Client: What is the target, and where is the site?

Consultant: It is a DNA-binding protein from Bifidobacteriaceae, possibly just one domain. The site spans helices and loops rich in arginines and aromatic rings.

Client: The target sequence is: MSRQSNSTTDFLSRTPRKGSPREKALRACITDERLATYNYEAQRRSCPALELYLWDHDMASACMGDIAILEVALRNRMDRQLSLLALEQNGTEDWYMAGLQFDDRTQYQIREAWNHLTPHQRKNHTHGHLIASLTFGFWRNLLEDGGTIHTKWPDQRRADYENDLWRKGLDKTFSNGRQYARAVEERWTRKYALDIVKTVHALRNRVAHHEPLVNGIPLPGENRRIALENATQACFALAMILDRDLHAWLMDNSKMKLVLEHELKPNE

The starting 75-residue minibinder is: MKVEEYIKENFSDFVVFIFKHFLEKYEETDDPKEDIEKFAEYLAELYAEVPKDDDDYKSEDEVESIINDLKKLLK

Computed backbone of the complex, before any changes:
Amino acid sequence: MSRQSNSTTDFLSRTPRKGSPREKALRACITDERLATYNYEAQRRSCPALELYLWDHDMASACMGDIAILEVALRNRMDRQLSLLALEQNGTEDWYMAGLQFDDRTQYQIREAWNHLTPHQRKNHTHGHLIASLTFGFWRNLLEDGGTIHTKWPDQRRADYENDLWRKGLDKTFSNGRQYARAVEERWTRKYALDIVKTVHALRNRVAHHEPLVNGIPLPGENRRIALENATQACFALAMILDRDLHAWLMDNSKMKLVLEHELKPNE
Amino acid sequence: MKVEEYIKENFSDFVVFIFKHFLEKYEETDDPKEDIEKFAEYLAELYAEVPKDDDDYKSEDEVESIINDLKKLLK
Repeated sequence: MSRQSNSTTDFLSRTPRKGSPREKALRACITDERLATYNYEAQRRSCPALELYLWDHDMASACMGDIAILEVALRNRMDRQLSLLALEQNGTEDWYMAGLQFDDRTQYQIREAWNHLTPHQRKNHTHGHLIASLTFGFWRNLLEDGGTIHTKWPDQRRADYENDLWRKGLDKTFSNGRQYARAVEERWTRKYALDIVKTVHALRNRVAHHEPLVNGIPLPGENRRIALENATQACFALAMILDRDLHAWLMDNSKMKLVLEHELKPNE
Repeated sequence: MKVEEYIKENFSDFVVFIFKHFLEKYEETDDPKEDIEKFAEYLAELYAEVPKDDDDYKSEDEVESIINDLKKLLK
């Protein structure tokens, strides 16, 4: 018999029996105060708050794992394109030393990452160590417009990441981006790619801060929330614009997809 | 005492690091009070460009607190 076993039950948390010692212990650890933050959504879904809490916990765990793969892929592909650009312009693949037109904030983030390297790392496999220490937000911010550059303060000019990075080859980070945008009837632009990456970044940060997912993901600077389903679709879109085969693998192996299949959906 | 040394004694390694970065773009004067005031302006400018979704984000209140502590050096 070659049927695949359904592994979703192995990943999903099991709600302890009502009144059991395990339920009492778990409720004590979470606290009634924190469980109460789920009451509204639990009522809308006709389920106990503890059950929804555990589903949300499983979803957060799944998001963290799937997003980690996407972060590594995004980082490595952006690094590849920046390395090629720096080699072409300045004769070195070490773009962080190559005089690309980064804003002041990007410059000091690179220097901070450099300063956290050990003396050994600064002399051996330095490029890889530096890249690995840069945050998701660093890579996301290279898709923004670019900020202020000071050669001598207070004199200032603006970085131009659209023309100096994106158009110079950083767009090739997203090898399937134009095809995906066409399929969903959107224009392929830096800002469209950035919007996908920003949504993944927002989900990643909410997970990292242990905030509830069931009531939506707030977008910074906006007075609204994205539904969890739409935030997870941004993760799958990110995989698709990066690489079609990465997306295919993720759709077959995604823990988010498995947990979503067991979502305790709201009533009409 | 030098401004850098005072900052090292009273502020986080992060603030010290930004100050060193600022000095690469700024000519120190003979007046430490002026230099600290200009550093405070640079720091405010720098954090104003940090998006709220960024790991490095600091609120206006947090930045103002750092700036006010810097200015206490001047009194």

How are its mutations judged?

Consultant: Every structure is modelled, and every verdict on binding comes from a predicted score for the interface, not a measurement. Each candidate is built on and compared with the template, the best design so far.

Client: The first candidate combines p.Ile18His and p.Lys38Asn. Binder Ile18, in helix 2, has no steady target contact; Lys38, in helix 3, rests against target Trp153.

Consultant: It outperforms the start in silico and becomes the template. His18 reaches target Tyr108, while Asn38 stays against Trp153. The added ring contact may help, but neither mutation is tested alone.

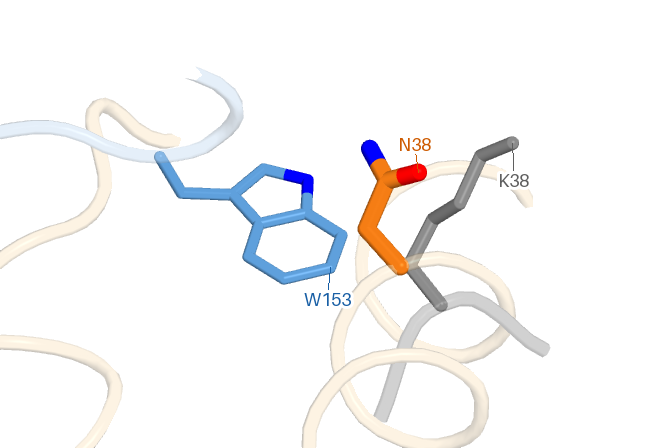
p.Lys38Asn beside target Trp153, with the old side chain gray, the new orange and target residues blue. Each close-up shows one of several predicted models, with close polar atoms joined by dashes; a bond that most other predictions lack is treated as absent in the text.

Client: What about p.Glu49His? This helix 3 glutamate hydrogen-bonds to target Thr148 and salt-bridges Arg158.

Consultant: Predicted binding is sharply reduced. His49 finds no stable partner, probably because a shorter, largely neutral side chain cannot replace a carboxylate beside arginine.

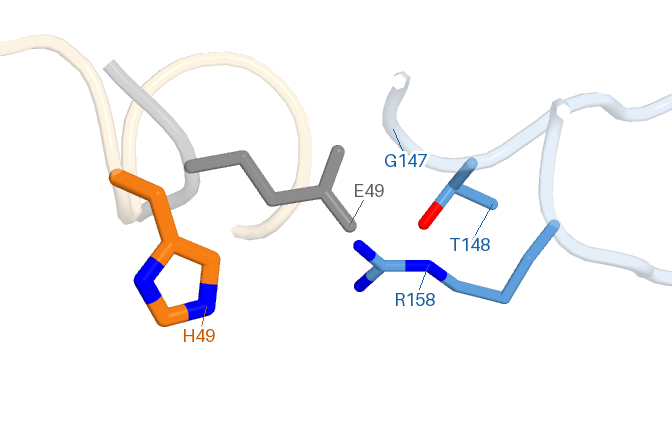
p.Glu49His with target Gly147, Thr148 and Arg158.

Client: And p.Asp53Trp? This loop aspartate pairs with target Arg140 and touches Pro220.

Consultant: It is favored by the calculation and carried forward. Trp53 lies against target Arg140 and Pro220, and its backbone hydrogen-bonds to Asn205. The broad ring plausibly buries enough surface to outweigh the lost salt bridge.

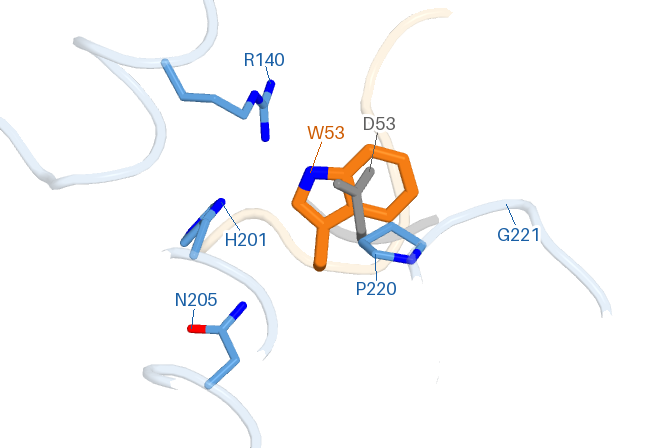
p.Asp53Trp with target Arg140, Asn205 and Pro220.

Client: Next is p.Lys25Asp with p.Trp53Asp, undoing that tryptophan. Lys25, in helix 2, salt-bridges target Asp104 and hydrogen-bonds to Gln107 and the His150 backbone.

Consultant: The pair is far inferior by the score. Asp25 touches only target Lys152, and Asp53 only Pro220. Losing either the lysine's polar network or the ring could be responsible.

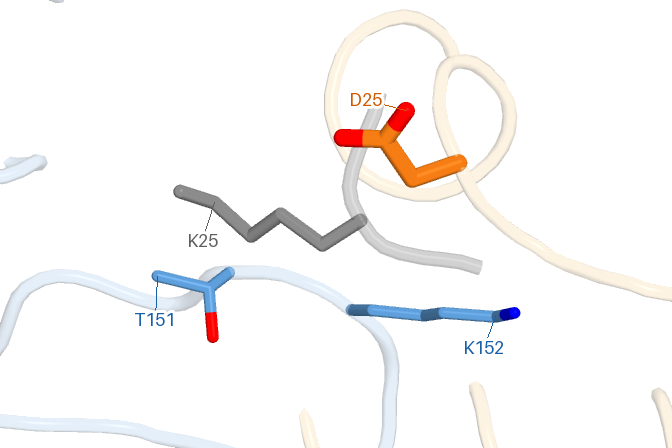
p.Lys25Asp near target Thr151 and Lys152, with the old binder laid onto the new pose.

Client: How about p.Asn38Gly with p.Val50Tyr? In the template, Asn38 hydrogen-bonds to target Trp153, and loop residue Val50 leans on Arg105.

Consultant: This candidate underperforms badly in silico. It cannot be placed reliably, so contacts explain nothing. Glycine might loosen helix 3, or tyrosine crowd the loop.

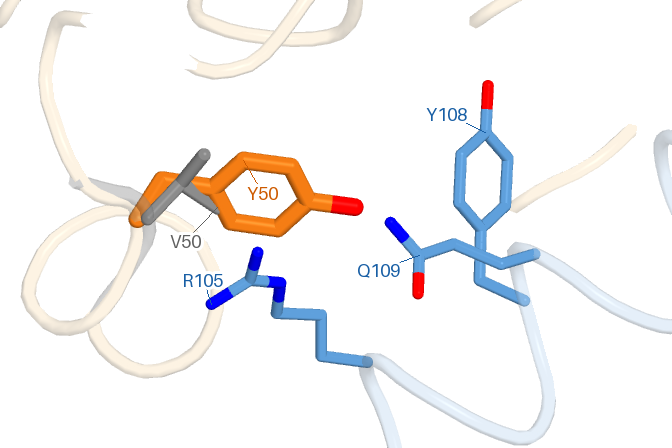
p.Val50Tyr with target Arg105, Tyr108 and Gln109.

Client: Take p.Lys25Glu with p.Glu49Asp, at the partners of target Asp104 and Arg158 respectively.

Consultant: The calculation strongly disfavors them. The binder shifts, Glu25 touches target Thr151, and Asp49 keeps a hydrogen bond to Thr148 but misses Arg158. Reversed charge and shortened reach may both matter.

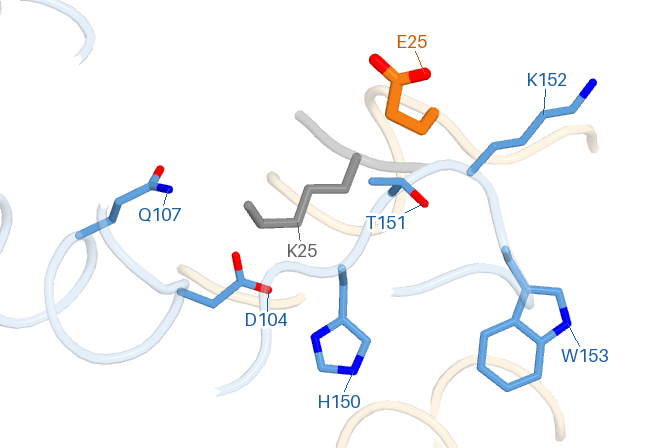
p.Lys25Glu with target Asp104, Gln107 and Thr151.

Client: What does p.Lys25Asp do alone, replacing the lysine that joins target Asp104, Gln107 and His150?

Consultant: It suffices to reduce predicted binding greatly. Asp25 sits by target Thr151 and Lys152 instead, and binder Glu24 loses its salt bridge to Arg111. Both acids tried here suggest that Asp104 needs a positive partner.

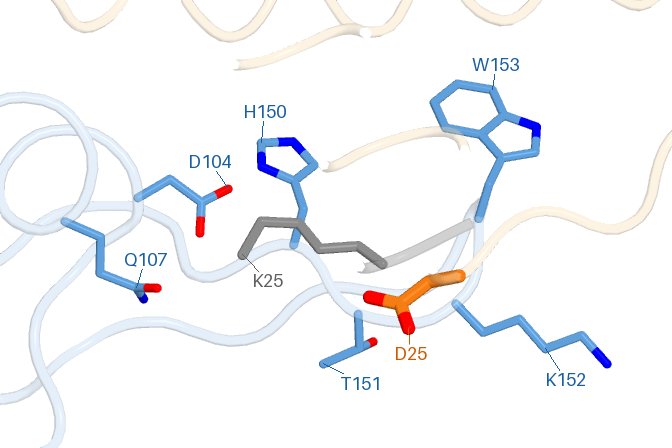
p.Lys25Asp with target Asp104, Thr151 and Lys152.

Client: Consider p.Tyr42Arg with p.Glu49Arg. Tyr42, in helix 3, contacts target Trp153; Glu49 holds Thr148 and Arg158.

Consultant: By the score, this is much inferior. No trustworthy pose emerges. Arg49 might repel target Arg158, though the loss of the tyrosine ring could also contribute.

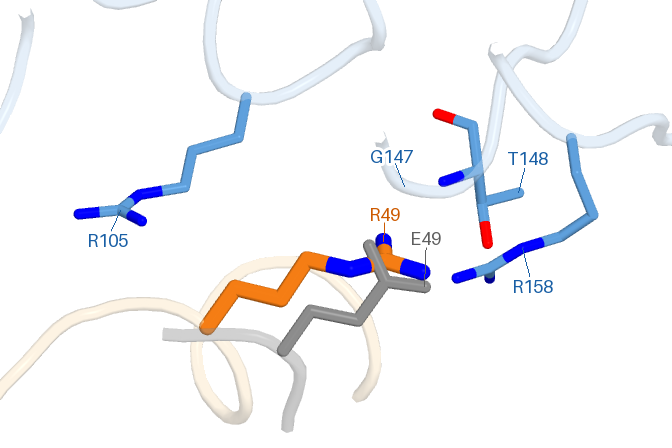
p.Glu49Arg near target Thr148 and Arg158, with the variant laid onto the earlier pose.

Client: And p.Asn38Tyr with p.Tyr47Val? Asn38 bonds to target Trp153, while Tyr47, in helix 3, only grazes Tyr108.

Consultant: Together they are heavily disfavored by the calculation. Tyr38 touches target Trp153 without the hydrogen bond, and Val47 has no lasting contact. Either that missing bond or altered packing within the binder could be the cause.

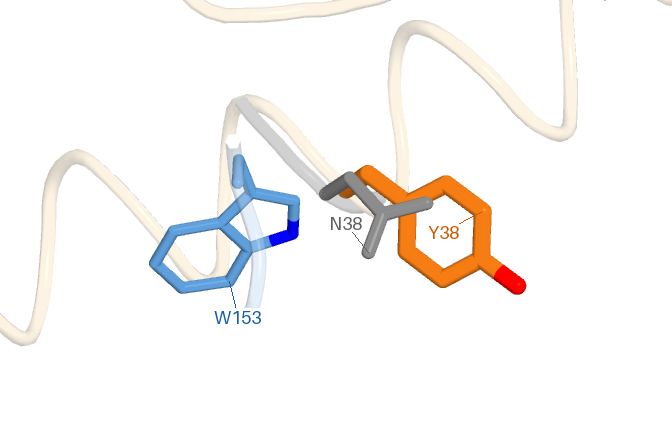
p.Asn38Tyr beside target Trp153.

Client: Suppose p.Asn38Tyr, at that Trp153 contact, comes with p.Asp56Ser. Loop residue Asp56 salt-bridges target Arg105 and hydrogen-bonds to Tyr108 and Gln109.

Consultant: Predicted binding falls steeply. Tyr38 again lacks the hydrogen bond, and Ser56 retains only target Gln109. Removing the charge facing Arg105 likely hurts, although it is not isolated here.

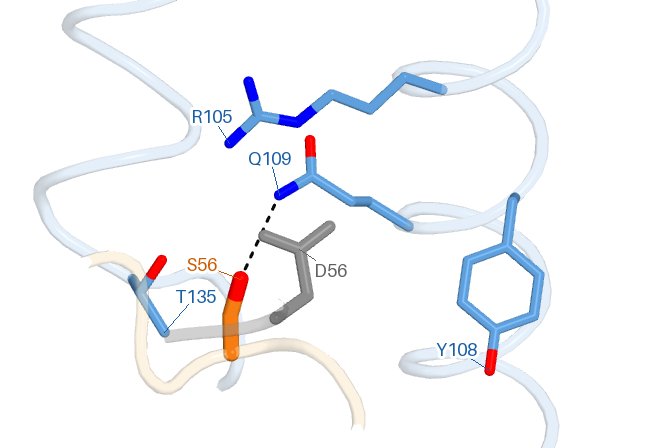
p.Asp56Ser with target Arg105, Tyr108 and Gln109.

Client: What of p.Glu24Asp with p.Asp56Glu? Glu24, in helix 2, pairs with target Arg111, and Asp56 with Arg105.

Consultant: They underperform the template in silico by a wide margin. Asp24 keeps its salt bridge. Glu56 still bonds to target Gln109, but loses Arg105 and Tyr108 and approaches the negative Glu112. That suggests length matters as well as charge, though either mutation may contribute.

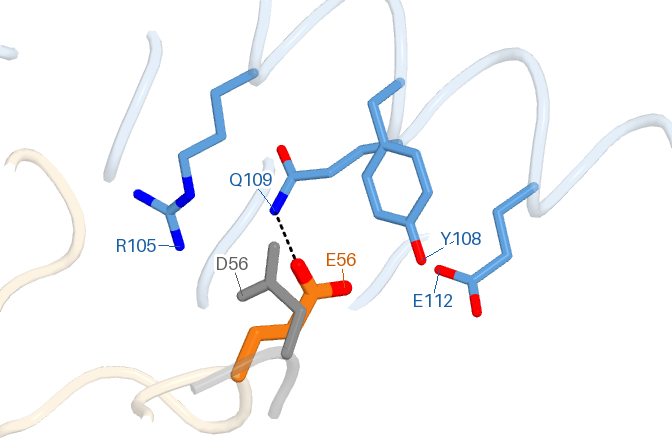
p.Asp56Glu with target Arg105, Tyr108, Gln109 and Glu112.

Client: Then p.Val50Ile, at the valine resting on target Arg105?

Consultant: It is markedly inferior by the score. Ile50 still touches Arg105, while helix 2 contacts rearrange, with binder Lys25 losing target Gln107. The local contacts do not explain so large a drop.

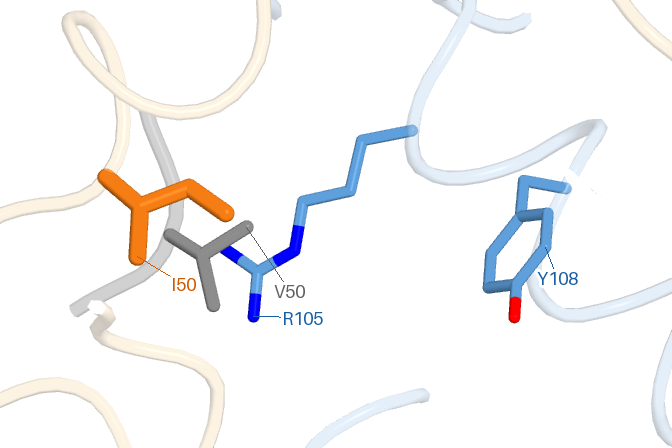
p.Val50Ile with target Arg105 and Tyr108.

Client: How does p.Tyr26Phe fare with p.Asp61Glu? Tyr26, in helix 2, meets target Trp153; Asp61, in helix 4, has no regular partner on the target.

Consultant: Predicted binding is improved, and both enter the template. Phe26 nestles against target His150, Lys152 and Trp153, while Glu61 stays out of contact. Dropping the hydroxyl may let the ring settle better, but the mutations are not separated.

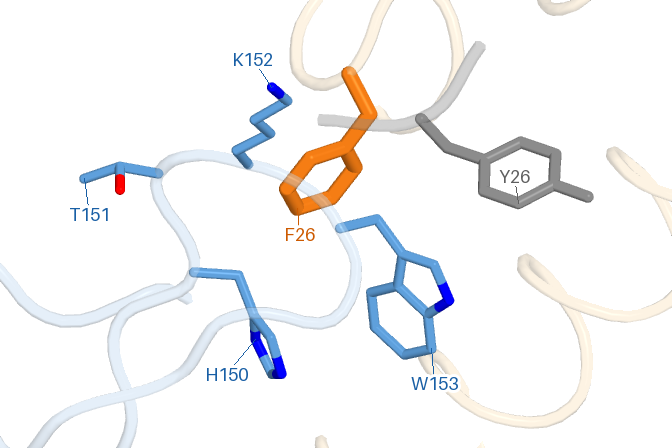
p.Tyr26Phe with target His150, Lys152 and Trp153.

Client: And p.Asn38His with p.Asp56Asn? The old residues engage target Trp153 and the Arg105, Tyr108 and Gln109 cluster, respectively.

Consultant: The calculation disfavors this candidate severely. Its placement is too uncertain to read contacts. Asparagine keeps aspartate's shape without its charge, a possible cost, but His38 may share the blame.

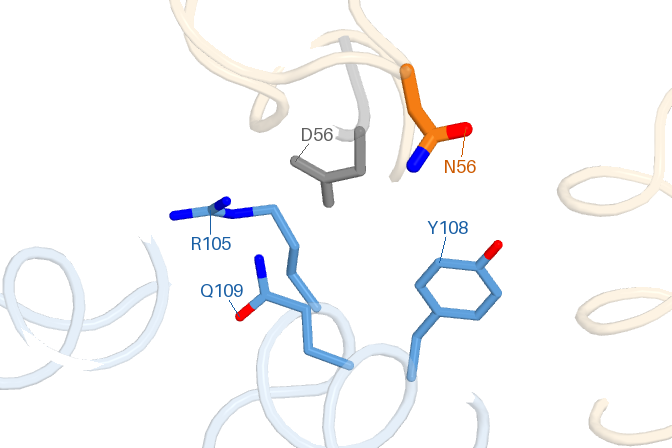
p.Asp56Asn with target Arg105, Tyr108 and Gln109.

Client: What about p.Asp56Tyr alone, replacing the aspartate bonded to that same cluster?

Consultant: In silico, it underperforms substantially. Tyr56 lies against target Tyr108, Gln109 and Glu112, but the salt bridge and hydrogen bonds disappear. Ring contact apparently cannot substitute for a short acid here.

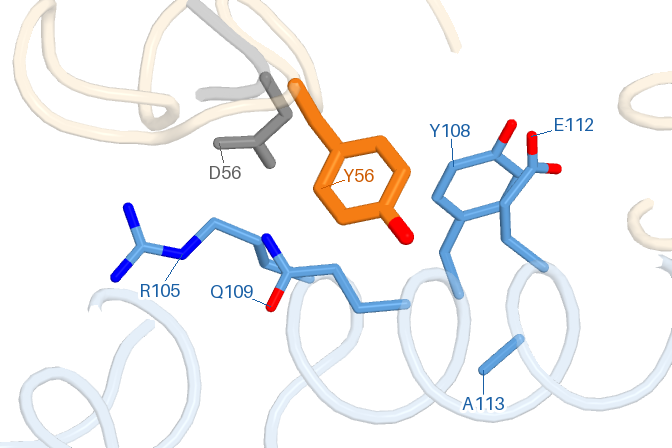
p.Asp56Tyr with target Arg105, Tyr108, Gln109 and Glu112.

Client: Now p.Phe22Ile with p.Glu24Asp. Phe22, in helix 2, contacts target Trp153, and Glu24 pairs with Arg111.

Consultant: Predicted binding is much reduced, and no dependable pose results. Losing the ring beside Trp153 is a plausible cause, but Asp24 appears only in poorly scoring pairs and cannot be cleared.

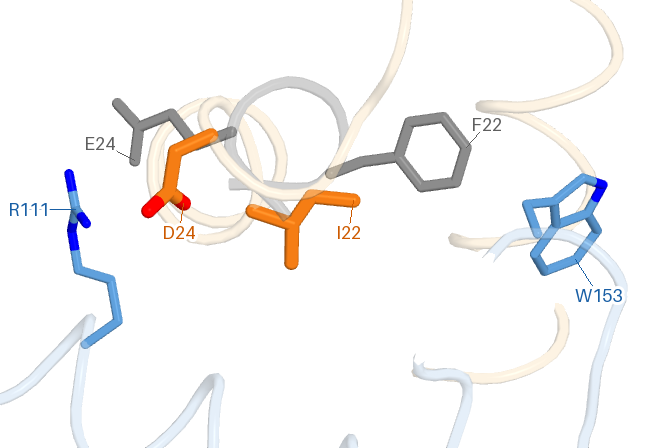
p.Glu24Asp and p.Phe22Ile near target Arg111 and Trp153, with the variant laid onto the earlier pose.

Client: Which design is best overall?

Consultant: The template carrying p.Ile18His, p.Tyr26Phe, p.Lys38Asn, p.Asp53Trp and p.Asp61Glu. It is far superior to the start by the score, with a confidently predicted interface.

Its sequence is: MKVEEYIKENFSDFVVFHFKHFLEKFEETDDPKEDIENFAEYLAELYAEVPKWDDDYKSEEEVESIINDLKKLLK

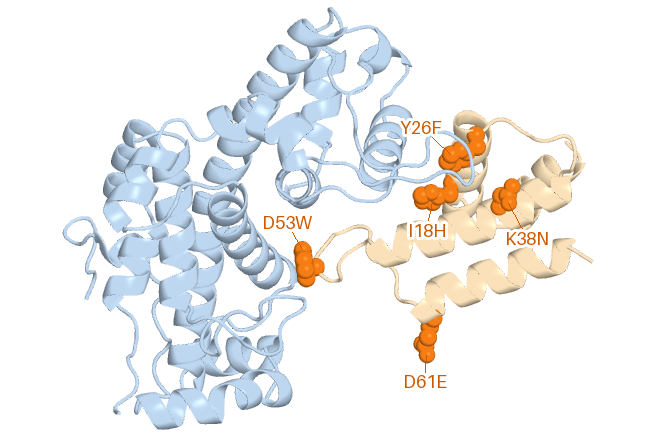
The final complex, with the target pale blue, the binder pale orange and changed side chains as orange spheres.

Client: So what does this target want from a binder?

Consultant: The predictions favor precisely placed charges: binder Lys25 facing target Asp104, Glu49 reaching Thr148 and Arg158, and the short Asp56 beside Arg105. They also favor tryptophan at binder position 53, near target Pro220, and valine at 50.

With less direct evidence, they favor binder Phe22, Phe26, Tyr42 and a hydrogen-bonding Asn38 around target Trp153, Phe17 and His18 against Tyr108, and Glu24 opposite Arg111.

They argue against acids at binder position 25, extra bulk at 50, and removing or resizing the acids at 49 and 56. Even conservative substitutions can carry a large predicted cost.